The target is an ABC-type transport auxiliary lipoprotein component domain-containing protein from Belnapia, possibly a single domain of it: MIDRRMLLAGLVLAGCASAEPELYRMVAVPGAARSGAPGLIELRRVGVPAYLDRSQIIRAVADSRLVTLGARWGEPFSDMLTRVLAEDLMLRLPGTTVFTETGALRGEAGLILETEIQRFEAGPGPAVTLLAQLALRPPGGATRAARVLRFETPLAEPGLPALVQAMSATLGQLADAVAALAAGR

The starting binder is a nanobody: QVQLVESGGGLVQAGDSLRLSCAASGRTFSFYFMGWFRQALGKEREFVAVIIWINGFTYYTDSVKGRFTISRDNAKNTVYLQMNSLKPEDTAVYYCARGEVDEDTSVLSASGYAYWGQGTQVTVSS

Here is the predicted structure of the unmutated complex.
Amino acid sequence: MIDRRMLLAGLVLAGCASAEPELYRMVAVPGAARSGAPGLIELRRVGVPAYLDRSQIIRAVADSRLVTLGARWGEPFSDMLTRVLAEDLMLRLPGTTVFTETGALRGEAGLILETEIQRFEAGPGPAVTLLAQLALRPPGGATRAARVLRFETPLAEPGLPALVQAMSATLGQLADAVAALAAGR
Amino acid sequence: QVQLVESGGGLVQAGDSLRLSCAASGRTFSFYFMGWFRQALGKEREFVAVIIWINGFTYYTDSVKGRFTISRDNAKNTVYLQMNSLKPEDTAVYYCARGEVDEDTSVLSASGYAYWGQGTQVTVSS
Repeated sequence: MIDRRMLLAGLVLAGCASAEPELYRMVAVPGAARSGAPGLIELRRVGVPAYLDRSQIIRAVADSRLVTLGARWGEPFSDMLTRVLAEDLMLRLPGTTVFTETGALRGEAGLILETEIQRFEAGPGPAVTLLAQLALRPPGGATRAARVLRFETPLAEPGLPALVQAMSATLGQLADAVAALAAGR
Repeated sequence: QVQLVESGGGLVQAGDSLRLSCAASGRTFSFYFMGWFRQALGKEREFVAVIIWINGFTYYTDSVKGRFTISRDNAKNTVYLQMNSLKPEDTAVYYCARGEVDEDTSVLSASGYAYWGQGTQVTVSS
């Protein structure tokens, strides 16, 4: 005997199961404008370590322990970083177009920017840490500048919105360093 | 405290190869990089090569690119400089150096390095 209560209970259980995690993206943040950079910069895809090459947003809870936070990035992490970093750089370099190798636009860049992320997460303390390698070179030329950078940004409060805001701000600090090098030659 | 000990220098003919070694002690767990610098008589110390320890990325000065190779052995805490096709212009005292990330550190500049070896002489005769 199949009755309507079994069908309604099944529909309610299916309706109560959320399949849609919250999605976040980082956003560009303002920074000091600089002049003197080339009109065209190629930003190579930002390299990330395997533990960050995932859709789940993570944090550290101890030096060697990571946890997922039940939310996801709205796009692949490396692609998001590359896009947001390009936007951050163009805000800091008026008169400069920053293009990526996956974009539709191509041009003869005056500089090529290479970035490798080594660490980029909150925790274990109440801060986001970014540890990155950065190199600038002219096309076909030797590396003109290479940097190792470490930034920390305090979390304004617990929770994912503040964590994502701190990550956006921290990527902005990386963009400040890149813009200074690109403008200083 | 970190101590750096170079070895492998010597007198060779142009076109020869040498391999320099630098053994490090007192290793830290922080993000760091290891480099080679050289100083010819009467000249300033100049950057030669660097390896970023955690991911193995390398950078070279133009005059050695394609001839010199920096590499590492994690198990021995040792960095190497393989020098091929040596030229008289490569004659210098070669220094091993180690830098650690403070905030924003150039890996191509001597100022980015806190620890230095005593140096090993490389002489290339024509």

The site lies mainly on the target's β-strands. The binder's CDR3 runs along target residues A145 to R150, pairing backbone to backbone, while CDR1 and CDR2 reach the neighbouring surface around target Q118, L131 and Q133. Numbering is sequential along each chain and follows no antibody scheme. All structures and outcomes here are computed, and none has been checked by experiment. Each trial mutates the incumbent, the best design so far, and is compared with it.

## Trial 1: F31M and Y59Q

Binder F31, in CDR1, rests against target Q118, L131, Q133 and V148, while Y59, in CDR2, lies on target A135, T143 and A146. With methionine and glutamine in their places, predicted binding is far weaker, and the pair is discarded. No reliable complex emerges. Losing both aromatic surfaces may cost too much packing, but the blame cannot be divided.

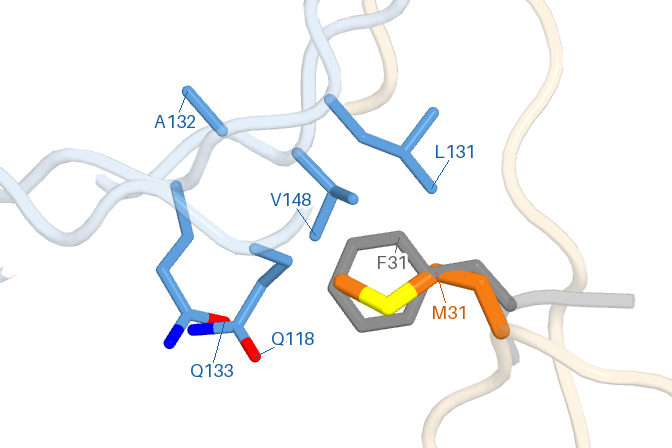
F31M near target Q118, L131, Q133 and V148, with the old side chain gray, the new one orange and target residues blue. Each close-up shows one of several predicted models, with close polar atoms joined by dashes; only those that persist from model to model count as bonds in the text.

## Trial 2: F31E

F31E alone puts a charge where the ring meets target L131 and its neighbours. Predicted binding hardly changes, and the incumbent stays. The glutamate still touches L131 and forms salt bridges with target R119 and R150, which plausibly compensate for the lost packing.

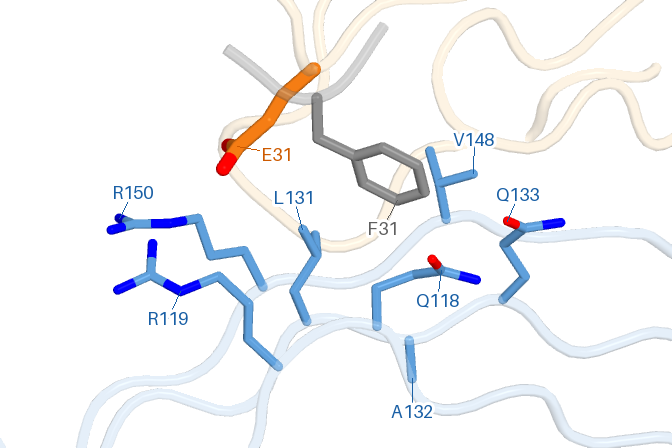
F31E among target Q118, R119, L131, Q133, V148 and R150.

## Trial 3: F57K and T105W

Binder F57, in CDR2, touches target E116, and T105, in CDR3, shares a backbone hydrogen bond with target V148. Lysine and tryptophan here give much weaker predicted binding and are dropped. The binder finds no dependable placement. Tryptophan may crowd the backbone pairing, although the lysine could also be responsible.

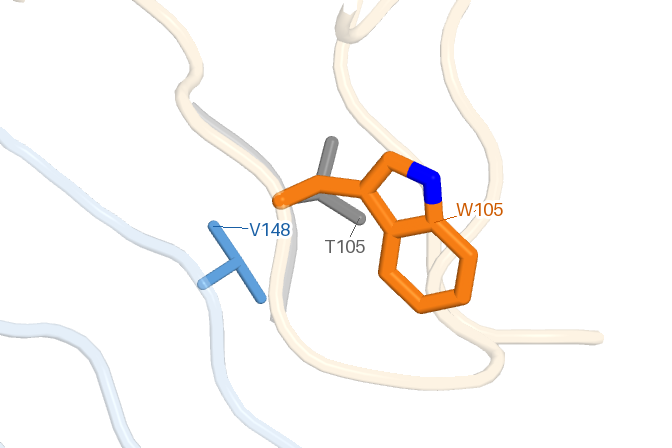
T105W beside target V148.

## Trial 4: I52V and Y59W

In CDR2, I52V shortens a side chain touching target Q133, and Y59W enlarges the ring lying on target A135, T143 and A146. Predicted binding is weaker, so neither is kept. V52 still touches Q133, and W59 adds Q133 to the tyrosine's contacts. However, binder F31 trades target Q118 for R119, and both F31 and F33 leave target V148. Reshaping CDR2 seems to unseat CDR1.

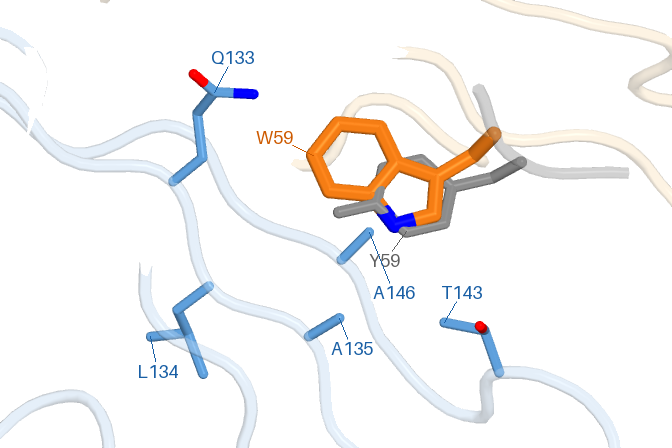
Y59W with target Q133, A135, T143 and A146.

## Trial 5: F31Y and T105S

F31Y adds a hydroxyl to the ring over target L131, and T105S removes a methyl from the residue paired with target V148. The incumbent holds, with predicted binding about equal. Y31 hydrogen-bonds to target R119 and touches L131 and R150, while S105 bonds to the V148 backbone. The backbone bond to target R150 passes from binder E103 to D102. These exchanges appear to balance.

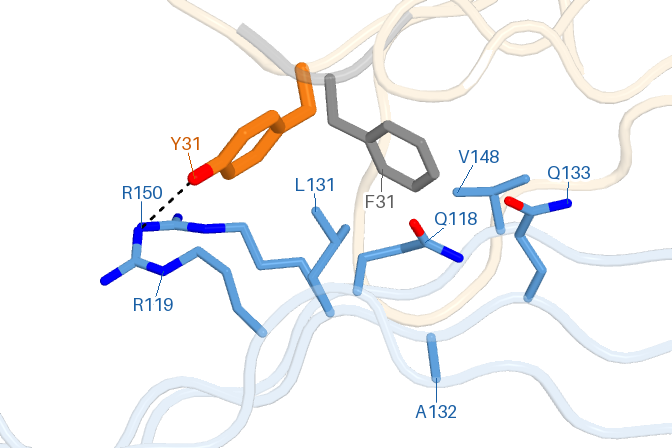
F31Y among target Q118, R119, L131, Q133, V148 and R150.

## Trial 6: D102S

Binder D102, in CDR3, only grazes target R150. Replacing it with serine leaves predicted binding essentially unchanged, and the mutation is not adopted. Serine is just as distant, suggesting that the charge contributes little in this loop conformation.

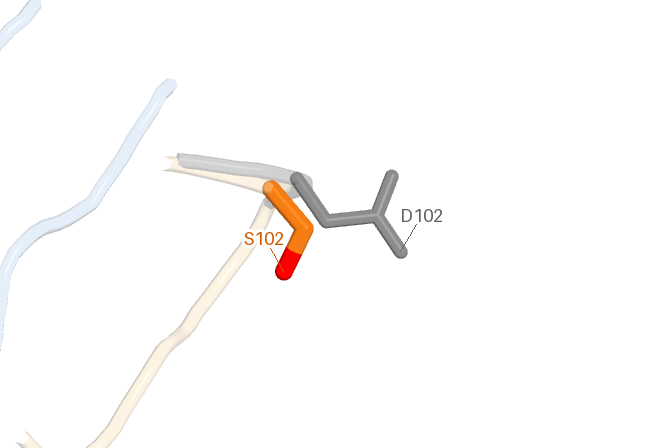
D102S, with no target residue near enough to be drawn.

## Trial 7: D104W and T105Y

Binder D104 forms a salt bridge with target R147 and touches L149, and T105 pairs with the backbone of target V148. Making both aromatic weakens predicted binding sharply, and the incumbent remains. No trustworthy complex is modelled. The salt bridge cannot survive, and a large ring at 105 again accompanies a lost pose, though neither effect is isolated.

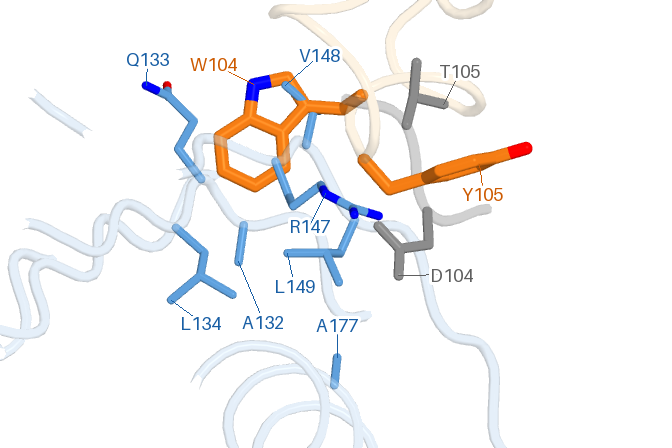
D104W and T105Y laid onto the earlier design's pose, near target R147, V148 and L149.

## Trial 8: F57V and S106D

F57V trims the ring that touches target E116, while S106D acidifies a CDR3 residue lying against target R147. Predicted binding is stronger, and this variant becomes the incumbent. V57 merely brushes target Q133, and D106 rests on R147 without a salt bridge. An acid beside arginine may be electrostatically favourable, but the contacts do not explain the gain or assign it to either mutation.

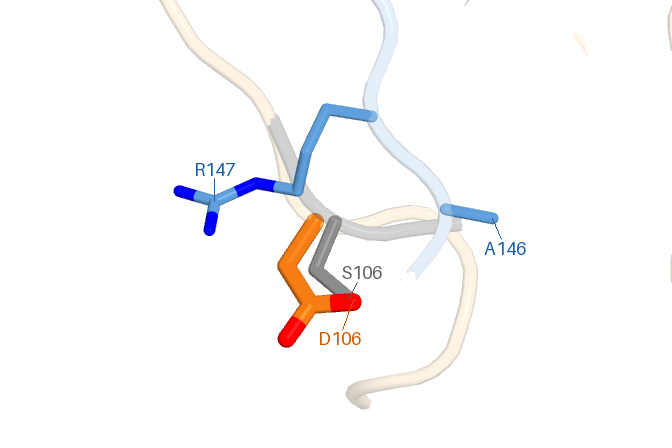
S106D beside target A146 and R147.

## Trial 9: D106G and L108I

D106G removes the side chain lying on target R147, and L108I moves the branch point of a CDR3 residue covering target A145 and A146. The result is far weaker predicted binding, and both are rejected. There is no convincing pose to inspect. Glycine may loosen the loop, or β-branched isoleucine may fit poorly against the alanines.

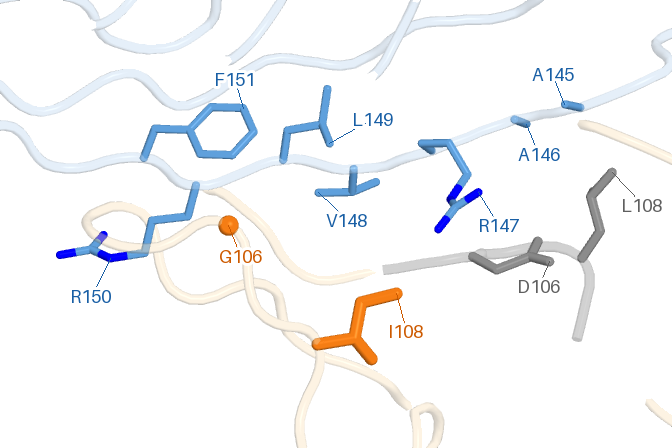
L108I and D106G laid onto the earlier design's pose, along target A145 to F151.

## Trial 10: D102S and T105G

Binder D102 has no stable target contact in the incumbent, and T105 pairs with target V148. Serine and glycine here strengthen predicted binding, and both are carried forward. G105 keeps the backbone bond, while S102 takes over from binder E103 in pairing with target R150. The salt bridge to target R147 moves from binder D104 to D106, and binder I52 reaches target V148 as F31 leaves it. Since D102S alone made no difference earlier, glycine may be what lets the loop resettle, although the background differs and the mutations may cooperate.

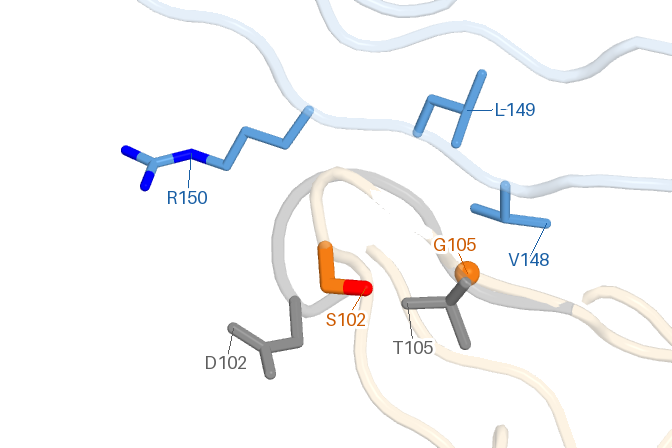
T105G and D102S along target V148, L149 and R150.

## Trial 11: V101A

Binder V101, in CDR3, presses against target V148 and R150. With alanine alone substituted, predicted binding is stronger, giving a new incumbent. A101 touches only V148, and binder D104 loses a backbone hydrogen bond to target R147, but S102 gains a backbone bond to V148. The smaller side chain probably lets the loop lie closer to the strand.

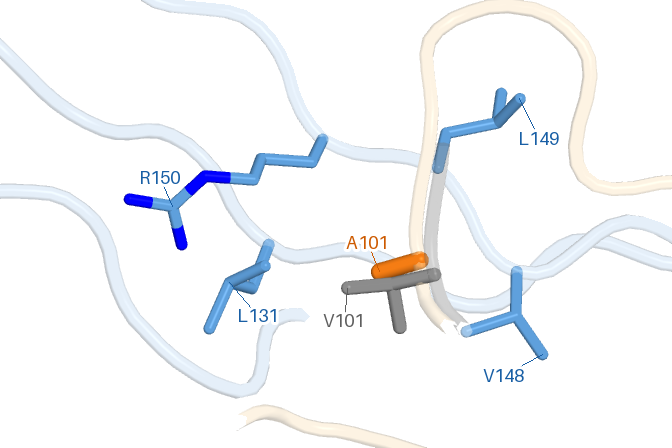
V101A with target L131, V148, L149 and R150.

## Trial 12: G105L

G105L restores a side chain to the residue paired with target V148. Predicted binding becomes much weaker, so glycine stays. L105 keeps its own backbone bond, but binder S102 loses its bonds to target V148 and R150, and I52 leaves V148. Binder D104 regains its salt bridge with target R147, evidently without making up the loss. Bulk at 105 appears incompatible with the closer pairing.

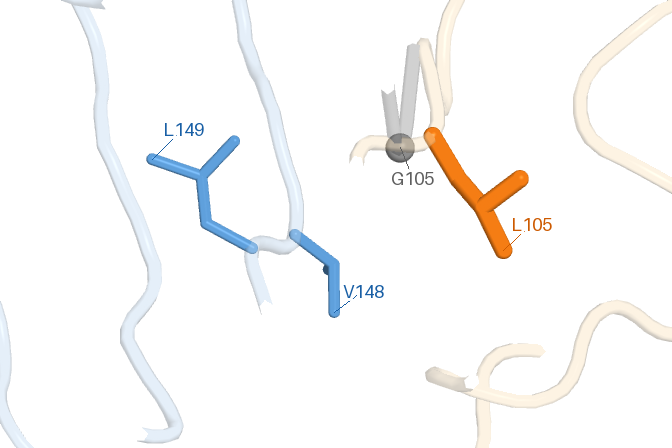
G105L beside target V148 and L149.

## Trial 13: S102M and D106S

Binder S102 pairs with the backbone of target V148 and R150, and D106 forms a salt bridge with target R147. Methionine and serine in these positions make predicted binding far weaker and are set aside. M102 preserves the backbone bonds, whereas S106 touches R147 without the salt bridge. The missing charge is the likelier cause, consistent with trials 8 and 9, but methionine may contribute.

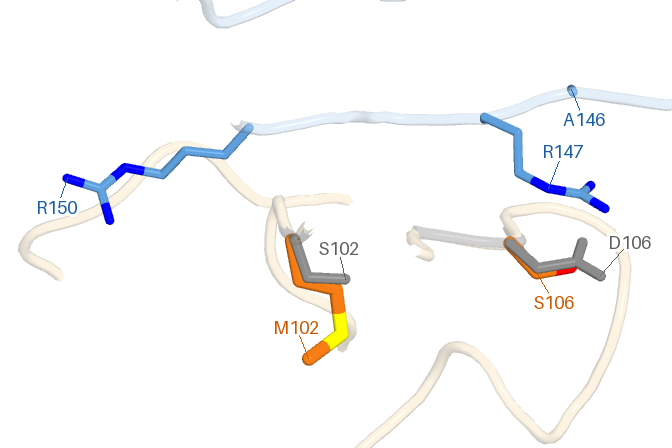
S102M and D106S near target A146, R147 and R150.

## Trial 14: F31L

In the incumbent, binder F31 once more contacts target Q118, L131, Q133 and V148. Leucine gives much the same predicted binding, and phenylalanine is retained. L31 keeps these contacts except Q133, and binder I54 slips off Q118. As the glutamate and tyrosine variants also suggest, this position does not seem to require an aromatic ring or any single chemistry.

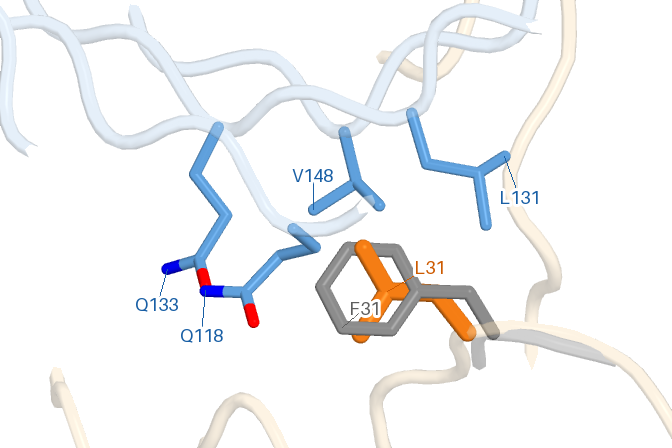
F31L with target Q118, L131, Q133 and V148.

## Trial 15: E103I and G105D

Binder E103, in CDR3, touches target F151, and G105 pairs with target V148. Isoleucine and aspartate lower predicted binding substantially, leaving the incumbent in place. I103 bonds to the backbone of target R150, D105 keeps its backbone bond, and D104 again bridges to target R147. However, binder A101 and S102 lose their contacts with V148. The resemblance to G105L points to position 105, without clearing E103I.

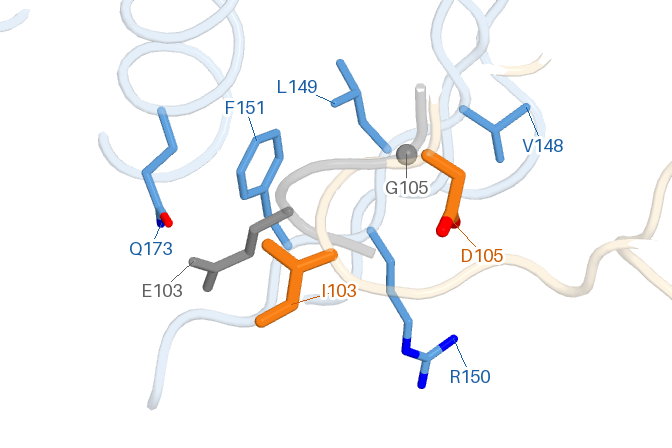
E103I and G105D near target V148, R150, F151 and Q173.

## The resulting design

The best design comes from trial 11 and carries F57V, V101A, D102S, T105G and S106D. Its interface is modelled with confidence, and its predicted binding is far stronger than that of the starting nanobody.

Final sequence: QVQLVESGGGLVQAGDSLRLSCAASGRTFSFYFMGWFRQALGKEREFVAVIIWINGVTYYTDSVKGRFTISRDNAKNTVYLQMNSLKPEDTAVYYCARGEASEDGDVLSASGYAYWGQGTQVTVSS

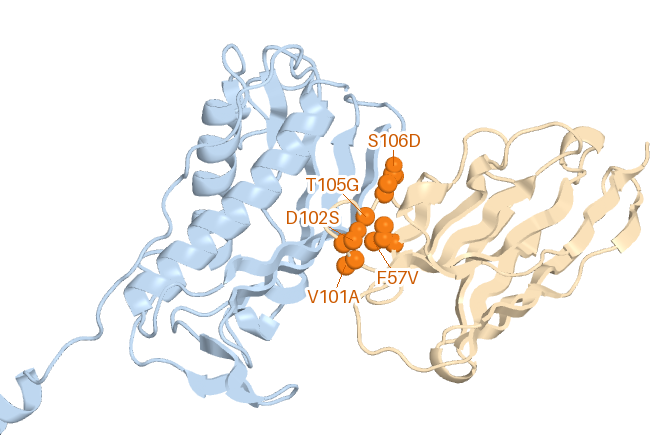
The final complex, with the target pale blue, the binder pale orange and side chains that differ from the start as orange spheres.

## What the target asks of a binder

The predictions favor a CDR3 that lies close along the target strand, with binder S102, G105 and V107 hydrogen-bonding to the backbone of target A146, V148 and R150. Small residues suit this arrangement, particularly alanine at 101 and glycine at 105. Aspartate at 106 complements target R147, although it was never varied alone, and V107 and L108 supply nonpolar cover around target A145, A146 and V148.

Outside CDR3, binder F33 and I52 pack against target V148, N55 hydrogen-bonds to target Q133, and Y59 covers target T143 and A146. Position 31 tolerates either hydrophobic packing or polar contacts with nearby target arginines, and position 57 can do without its ring.

The predictions argue most clearly against bulk at 105. They also counsel caution in removing the acid at 106 or replacing Y59, since every variant that did so had weaker predicted binding, though always alongside another mutation.